# Mutating a minibinder against a DUF2116 family protein

The target is a DUF2116 family Zn-ribbon domain-containing protein from Bacteroidota.

Target sequence: MKTKCKICSKIVKGRSDKKFCSSRCKNYYHVNLRKVTTKATAAIDEMLHRNRSILLECLGKSTFQKKIKRTVLEKKNFKFQYHTHSLKNKQGKRYYWVYDFGWMPFSDDYVLVVQQR

Starting minibinder: GKKYYRLIIEAEFERDVDGELALFITIYVYDEKGEFEAEIEYTFYYNEKYDDKDDYIEKGIAISLANLDDLLRFLGLL

The predicted pose of the binder on its target:
Amino acid sequence: MKTKCKICSKIVKGRSDKKFCSSRCKNYYHVNLRKVTTKATAAIDEMLHRNRSILLECLGKSTFQKKIKRTVLEKKNFKFQYHTHSLKNKQGKRYYWVYDFGWMPFSDDYVLVVQQR
Amino acid sequence: GKKYYRLIIEAEFERDVDGELALFITIYVYDEKGEFEAEIEYTFYYNEKYDDKDDYIEKGIAISLANLDDLLRFLGLL
């Protein structure tokens, strides 16, 4: 099967992990992802960016998942209700994503903080 | 072999729990046997004063689909 560009659907030549046919399509994806969320409202955008920064601080860029106490997020004033998207798997576990970082209820006292690869 | 998934996509403008207007795009993912694999819900906050609904739907669907492979890979489905 041939790999297609995520934006224009043209056939992508090169490495099998290449997602875009050109830097133009790659930039379009990243710019428009931000524009869709930032065009909604300035206050919500600030809360989303703040939430992402908190998750990044807790996890670090090179770590893909980490269990932390829920109170760590609460003390940082994390706004649990604000996310860009959520993902429910077939086991019924729901991940809440803030752009490329996310969290999942793990237990009463803990959450799993994750990063999209 | 390659795996194939069936998608059902819903788009709806509604207010969230805080009364903020948003476009909700929900993608339901099913395997080849029709069994549920995942549900993905995007929230794209919308300002009626500045934003065009048709443009929002087009871009919202494009973004949600463009990110789908990464989310499925996160779940180990790709």
């Amino acid at each position: 099967m041939k790999t297609k560009c995520k934006i224009c659907s043209k056939i992508v030549k090169g490495r099998s992990d290449k997602k875009f046919c050109s830097s133009r399509c790659k930039n379009y994806y990243h710019v428009n992802l931000r524009k869709v969320t930032t065009k909604a409202t300035a206050a919500i955008d600030e809360m989303l960016h703040r939430n992402r920064s908190i998750l990044l601080e807790c996890l670090g860029k090179s770590t893909f998942q980490k269990k932390i106490k829920r109170t760590v997020l609460e003390k940082k004033n994390f706004k649990f209700q604000y996310h860009t998207h959520s993902l429910k798997n077939k086991q019924g576990k729901r991940y809440y994503w803030v752009y490329d970082f996310g969290w999942m209820p793990f237990s009463d006292d803990y959450v799993l903080v994750v990063q999209q690869r | 072999g390659k795996k194939y998934y069936r998608l059902i996509i819903e788009a709806e403008f509604e207010r969230d729990v805080d009364g903020e207007l948003a476009l909700f795009i929900t993608i339901y993912v099913y395997d080849e046997k029709g069994e549920f694999e995942a549900e993905i819900e995007y929230t794209f906050y919308y300002n009626e004063k500045y934003d065009d609904k048709d443009d929002y739907i087009e871009k919202g669907i494009a973004i949600s689909l463009a990110n789908l492979d990464d989310l499925l890979r996160f779940l180990g489905l790709l």

All structures and binding effects here, however plausible, are computed rather than measured.

## Asp51Asn

Binder Asp51 lies in a loop and has no lasting contact with the target. Replacing its charge with a neutral amide leaves predicted affinity essentially unchanged, so the starting design stays. Asn51 grazes target Thr37 and Thr38, and binder Asn47 settles against target Ala40, contacts that seem too light to matter.

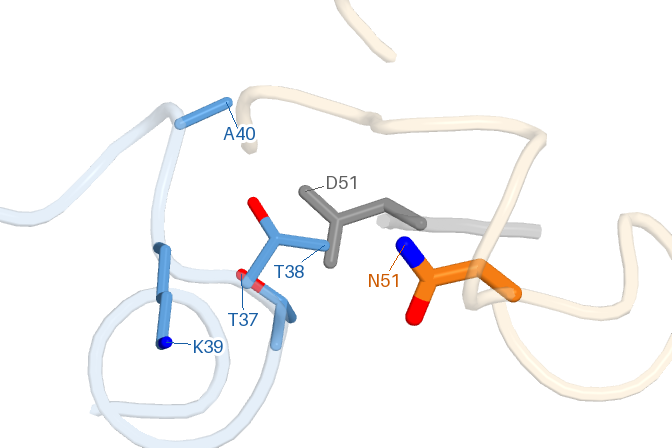
Asp51Asn, with the old side chain gray, the new one orange, and target Thr37, Thr38, Lys39 and Ala40 blue. In every panel, a dashed line is a polar contact in that particular model; a bond that most other predictions lack is treated as absent in the text.

## Glu37Lys + Tyr56Phe + Asn67Ser

Glu37, in the binder's third strand, forms a backbone hydrogen bond and a salt bridge with target Lys90. In the binder's helix, Tyr56 has no stable partner, while Asn67 hydrogen-bonds to target Gln116.

The calculation strongly disfavors this variant, and it is dropped. No reliable bound structure emerges. Placing a lysine opposite Lys90 could turn attraction into repulsion, although the other mutations may contribute.

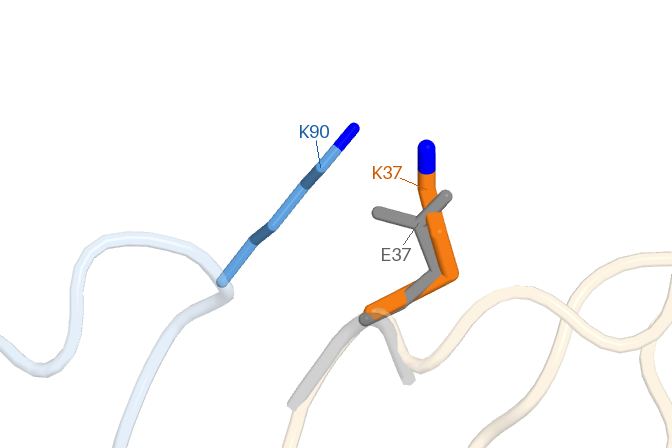
Glu37Lys beside target Lys90.

## Phe36Leu + Tyr46His + Ala66Phe

In the binder's loops, Phe36 rests against target Lys90 and Tyr46 makes no consistent contact. Ala66, in its helix, only brushes target Lys6.

These mutations are expected to reduce affinity greatly and are not kept. The binder can no longer be placed with confidence. Lost aromatic packing at position 36 and crowding at position 66 are both possible causes.

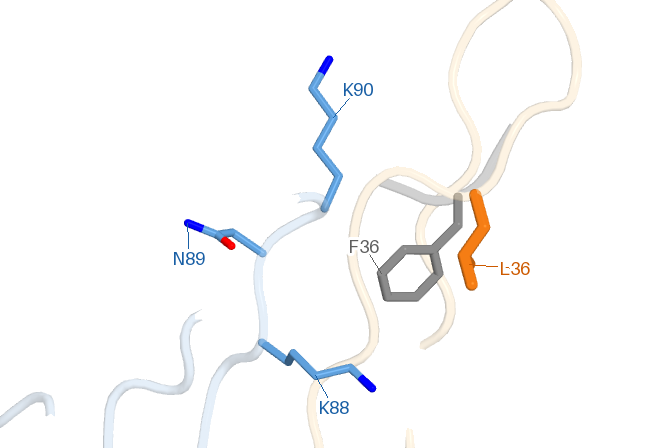
Phe36Leu near target Lys88, Asn89 and Lys90, with the variant overlaid on the earlier design's pose.

## Asn47Asp + Phe74Leu

Binder loop residue Asn47 grazes target Ala40, while Phe74, in the helix, nestles among target Leu87, Tyr95, Trp97 and Val114.

The modelled interaction gets weaker, and the starting design stands. Leu74 reaches only Trp97, and binder Asp70 and Leu71 lose their packing against target Gln116 and Trp97, respectively. Leucine is probably too small to cover this hydrophobic patch, though this variant alone cannot separate the two mutations.

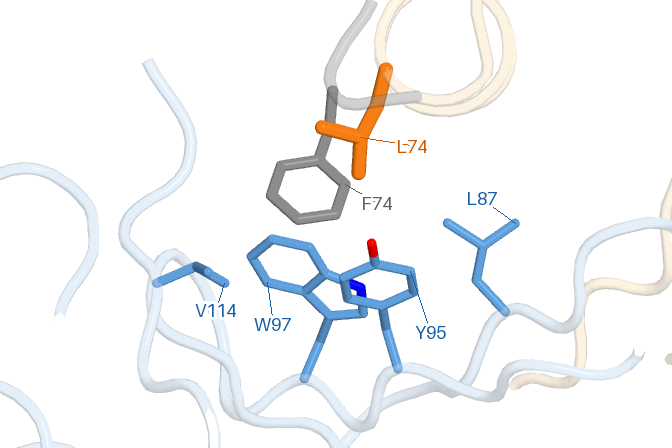
Phe74Leu with target Leu87, Tyr95, Trp97 and Val114.

## Tyr42Pro + Thr43Pro + Asp69Pro

In the binder's third strand, Tyr42 leans on target His85 and Thr43 pairs its backbone with target Thr84. Helix residue Asp69 has no regular target contact.

The modelled interface deteriorates severely, leaving no credible complex, and the variant is discarded. Proline lacks an amide hydrogen and restricts the backbone, so it likely disrupts the strand, the helix or both.

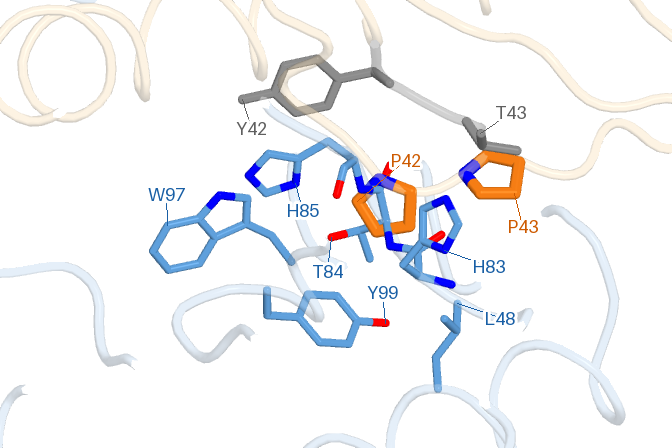
Tyr42Pro + Thr43Pro near target His83, Thr84 and His85, with the variant superimposed on the earlier design's pose.

## Glu20Ser

Glu20, in the binder's second strand, just reaches target Ile44. The calculation is indifferent to shortening it to serine, and the mutation is not adopted. Ser20 has no persistent target contact, suggesting that the original touch adds little in this design.

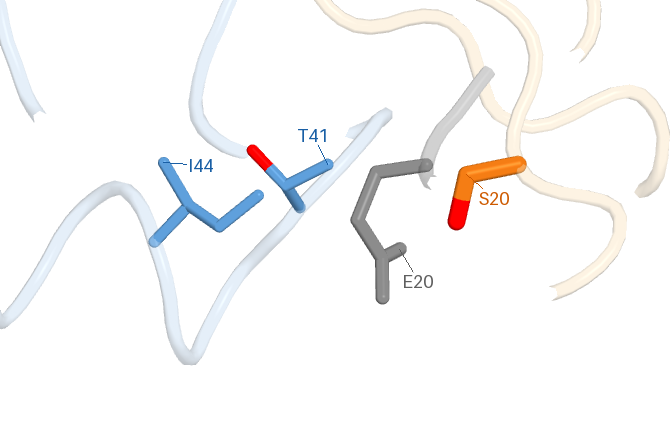
Glu20Ser with target Thr41 and Ile44.

## Tyr42Leu

Binder Tyr42, the strand residue lying against target His85, now changes alone. Leucine is expected to reduce affinity sharply, so tyrosine stays.

There is no dependable bound arrangement to inspect, but the loss belongs to this one mutation. A flat aromatic ring may suit the histidine, or support the binder's own fold, in a way that a branched aliphatic group cannot.

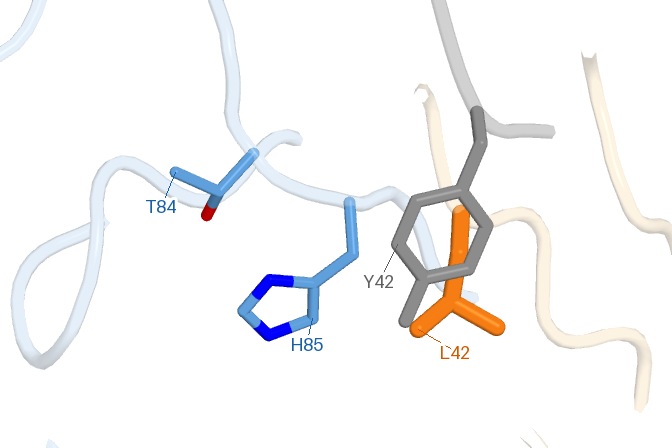
Tyr42Leu beside target Thr84 and His85.

## Asp70Glu

In the binder's helix, Asp70 forms a salt bridge with target Lys6 and both hydrogen-bonds to and lies against target Gln116. Lengthening it by one carbon leaves the modelled interaction about as strong, and the starting design remains.

Glu70 retains only a glancing contact with Gln116. The lost polar contacts may be worth little because water competes for the same groups.

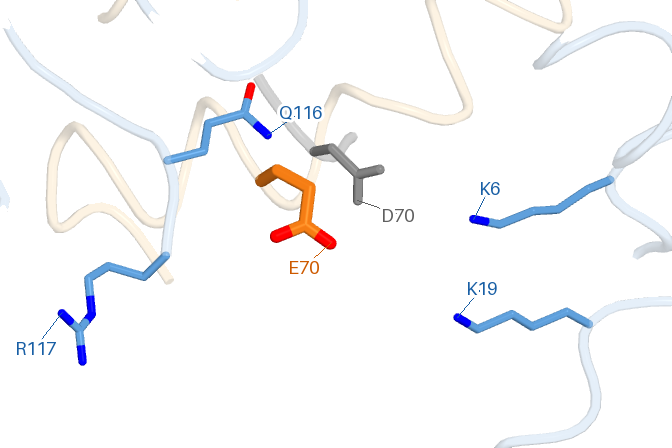
Asp70Glu with target Lys6, Lys19, Gln116 and Arg117.

## Asp18Leu + Leu75Tyr

Binder loop residue Asp18 hydrogen-bonds to target Tyr82, and helix residue Leu75 contacts target Leu87 and Asn89. Predicted affinity hardly moves, so neither mutation is carried forward.

The binder shifts. Its Tyr75 meets target Leu87, Tyr95 and Trp97, hydrogen-bonding to the last, and its Ala38 also reaches Leu87. However, Leu18 only skims Tyr82, while binder Asp70 and Phe74 let go of target Gln116 and Leu87, respectively. Gains and losses appear to cancel.

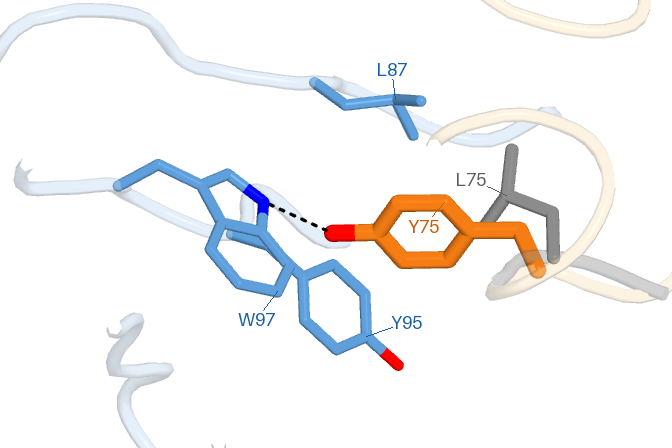
Leu75Tyr with target Leu87, Tyr95 and Trp97, the old binder overlaid on the new pose.

## Asn47Asp

Binder Asn47, the loop residue lightly touching target Ala40, now becomes aspartate on its own. This is expected to enhance affinity, and the variant becomes the best design so far.

Asp47 merely brushes target Thr38 and Ala40, so contacts do not readily explain the gain; attraction to nearby target Lys39 is one possibility. The comparison also identifies Phe74Leu as the harmful half of the earlier pair.

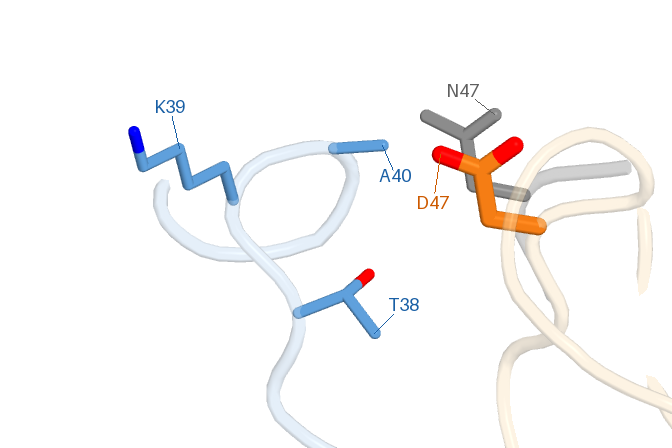
Asn47Asp near target Thr38, Lys39 and Ala40.

## Tyr46Lys + Asp55Tyr

Binder loop residue Tyr46 now grazes target Thr41, while Asp55, in the helix, has no sustained contact. The variant is heavily disfavored by the calculation and is set aside.

Neither new side chain holds on to the target, and the binder adopts a different pose. Direct contacts offer little explanation, but both mutations make the binder more positive, which may suit this lysine-rich target poorly.

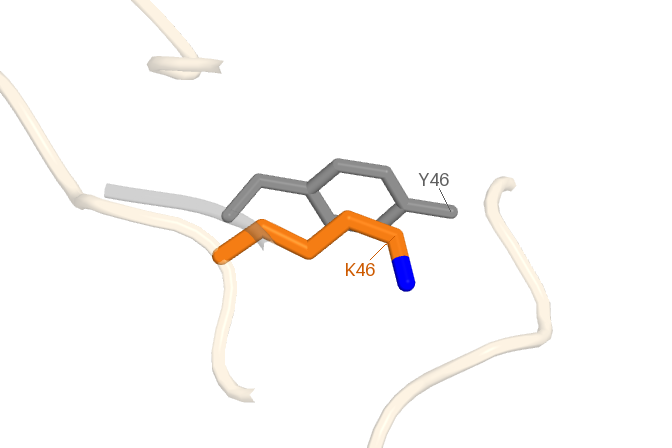
Tyr46Lys, with the old binder superimposed on the new pose and no target residue near enough to draw.

## Asp18Asn + Leu71Asp

Binder Asp18 hydrogen-bonds from its loop to target Tyr82, and helix residue Leu71 sits against target His85, Leu87 and Trp97. The modelled interface improves, and both mutations join Asn47Asp in the best design so far.

Asn18 now rests on Tyr82, and neighboring binder Val17 meets target Gln81. Asp71 keeps only Leu87, while target Gln116 loses its hydrogen bond to binder Asn67 and its packing with binder Asp70. A better-seated loop may outweigh these losses, but the contacts do not clearly explain the gain, and neither mutation can be credited alone.

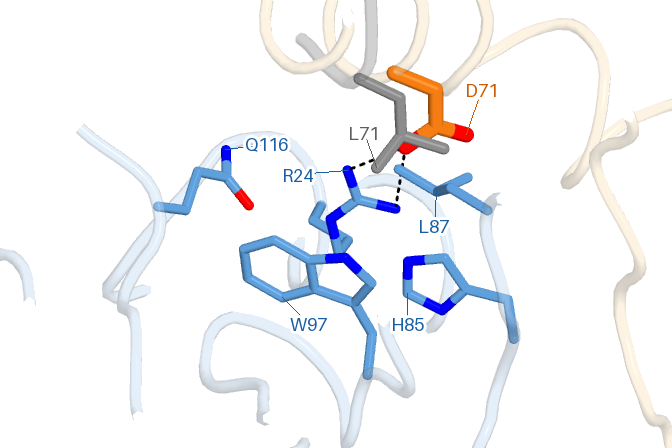
Leu71Asp with target Arg24, His85, Leu87, Trp97 and Gln116.

## Glu39Trp + Asp71Ser

Glu39, in the binder's third strand, lies against target Lys88, pairs with its backbone, and forms salt bridges with both it and target Arg94. Binder Asp71 contacts target Leu87 from the helix.

The modelled interaction gets much weaker, and both mutations are rejected. No trustworthy complex is predicted. Losing the acid between two basic side chains is a likely cause, though Ser71 may share responsibility.

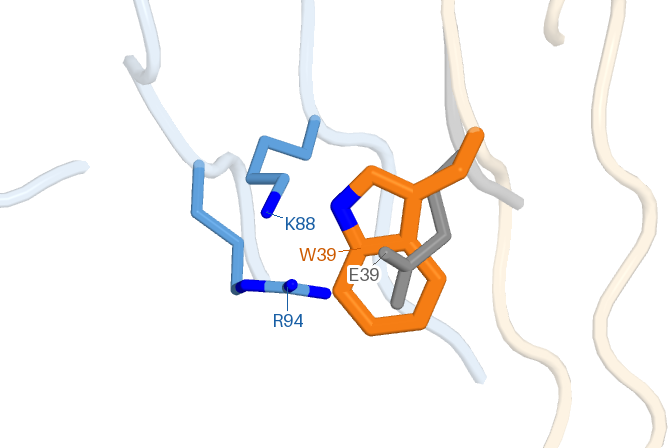
Glu39Trp near target Lys88 and Arg94, with the variant placed on the earlier design's pose.

## Tyr45Phe + Asp47Glu

Binder strand residue Tyr45 currently contacts target Ile44 and Tyr82, and loop residue Asp47 sits against target Thr38. One loses a hydroxyl and the other gains a carbon. Together they are expected to reduce affinity substantially, so neither is kept.

In a shifted pose, Phe45 touches target Thr41 and Ile44, Glu47 moves to target Ala40, and binder Tyr50 also leaves Thr38. Even conservative changes seem able to unseat this loop.

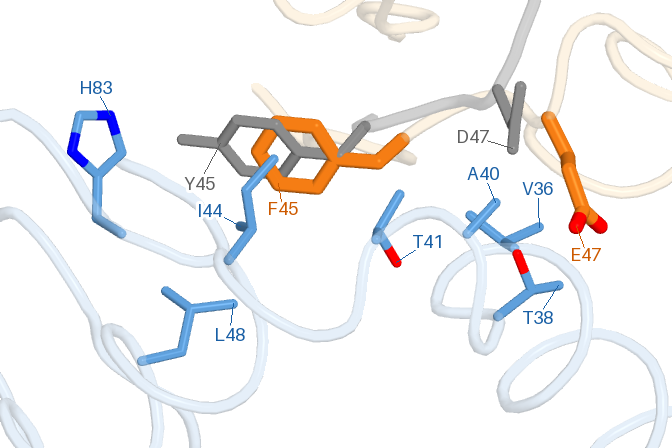
Tyr45Phe + Asp47Glu with target Thr38, Ala40, Thr41 and Ile44.

## Thr43Asp

Binder Thr43 joins the third strand to target Thr84 through a backbone hydrogen bond. With aspartate here, the modelled interface deteriorates markedly, and the mutation is dropped.

Asp43 keeps that bond and adds packing against Thr84, while binder Asp71 gains a hydrogen bond to target His85. Yet the binder shifts, and its Asp47 and Tyr50 lose target Thr38. Aspartate is a poor strand former, and its charge may be costly to shield from water here.

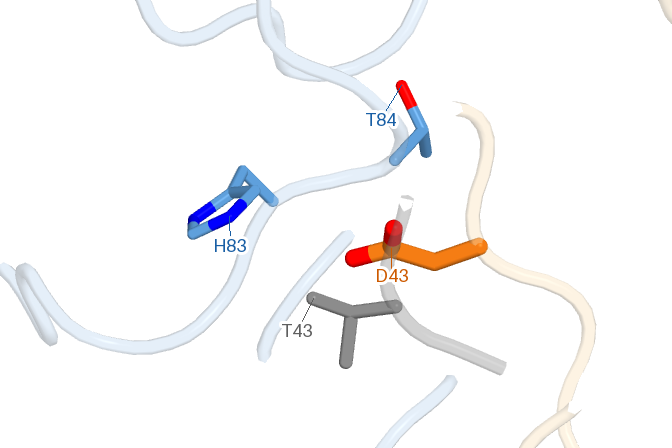
Thr43Asp beside target His83 and Thr84.

## Tyr50His + Lys59Trp

Binder loop residue Tyr50 leans on target Thr38, whereas helix residue Lys59 has no settled contact. The calculation disfavors the pair, leaving the best design so far in place.

His50 loses Thr38 and the binder moves, with Trp59 meeting target Arg34 and binder Asp71 hydrogen-bonding to target His85. These additions apparently fail to offset the altered seating.

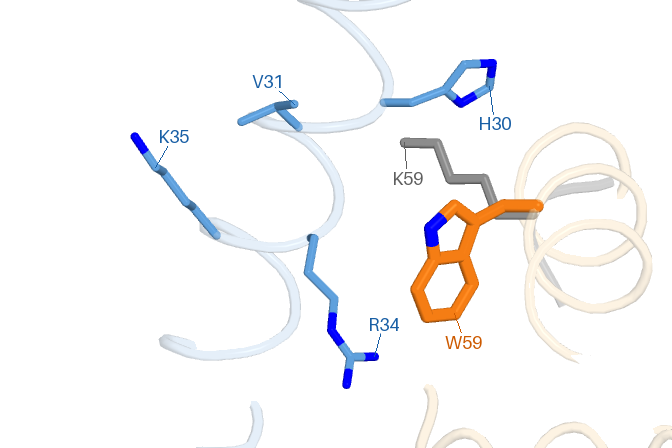
Lys59Trp with target His30, Val31, Arg34 and Lys35.

## Glu20Asn + Thr43Ile + Asp70Arg

In the binder's strands, Glu20 now contacts target Ile44 and Tyr82, hydrogen-bonding to the latter, and Thr43 pairs with target Thr84. Helix residue Asp70 only skims target Gln116. The modelled interaction gets stronger, and all three mutations are kept.

Asn20 retains Ile44 and the bond to Tyr82, which also gains a hydrogen bond from binder Asn18. Ile43 preserves the backbone pairing and adds packing against target His83 and Thr84. Arg70 hydrogen-bonds to target His85 and lies along Gln116. Meanwhile, binder Tyr50, Phe74 and Leu75 lose target Thr38, Val114 and Asn89, respectively.

Unlike aspartate, isoleucine shares threonine's uncharged, beta-branched character, which probably suits the strand, and arginine's reach may also help. Their individual contributions remain unresolved.

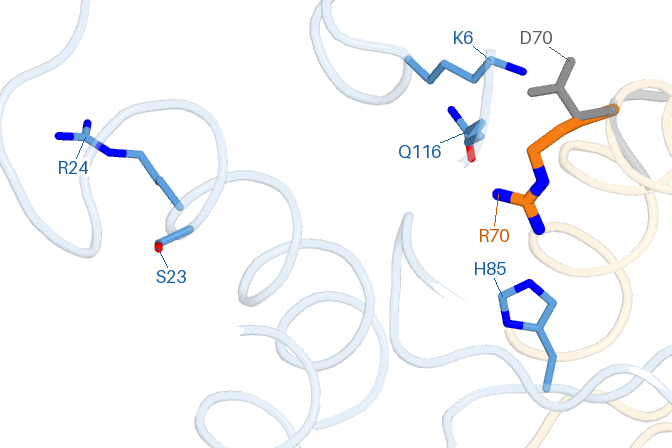
Asp70Arg with target Lys6, Ser23, Arg24, His85 and Gln116.

## The resulting design

The best design overall carries Asp18Asn + Glu20Asn + Thr43Ile + Asn47Asp + Asp70Arg + Leu71Asp. The calculation strongly favors it over the start, and its interface is predicted with confidence.

Final sequence: GKKYYRLIIEAEFERDVNGNLALFITIYVYDEKGEFEAEIEYIFYYDEKYDDKDDYIEKGIAISLANLDRDLRFLGLL

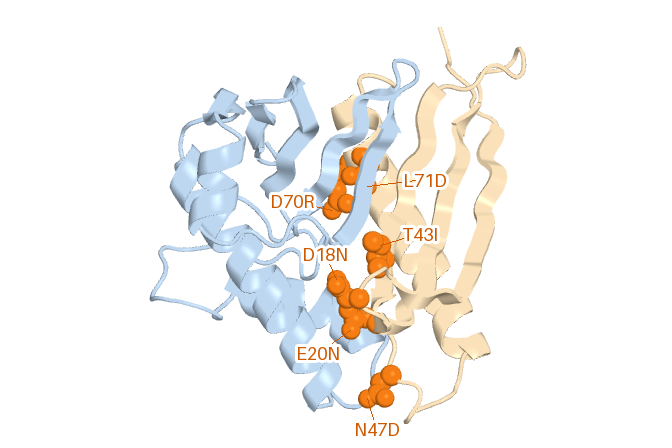
The whole final complex, with the target pale blue, the binder pale orange and side chains that differ from the start as orange spheres.

## What this target wants from a binder

The predictions favor a binder strand whose positions 37, 39, 41 and 43 pair with the backbone of target Lys90, Lys88, Ser86 and Thr84. Along it, they favor glutamates at 37 and 39 facing the target's basic residues, tyrosine at 42 against target His85, and an uncharged, beta-branched residue at 43.

On the binder's helix, the preferred design has an aromatic ring at 74 over target Leu87, Tyr95 and Trp97. Elsewhere, aspartate at binder position 47 is favored beside target Thr38. Binder asparagines at 18 and 20 near target Tyr82, along with Ile43, Arg70 and Asp71, are supported only as parts of combinations.

The calculations argue against leucine at binder positions 42 or 74 and aspartate at 43. Less directly, they warn against prolines in the strand or helix, removing the acids at 37 and 39, and pulling the binder's loop away from target Thr38, even when new contacts appear elsewhere.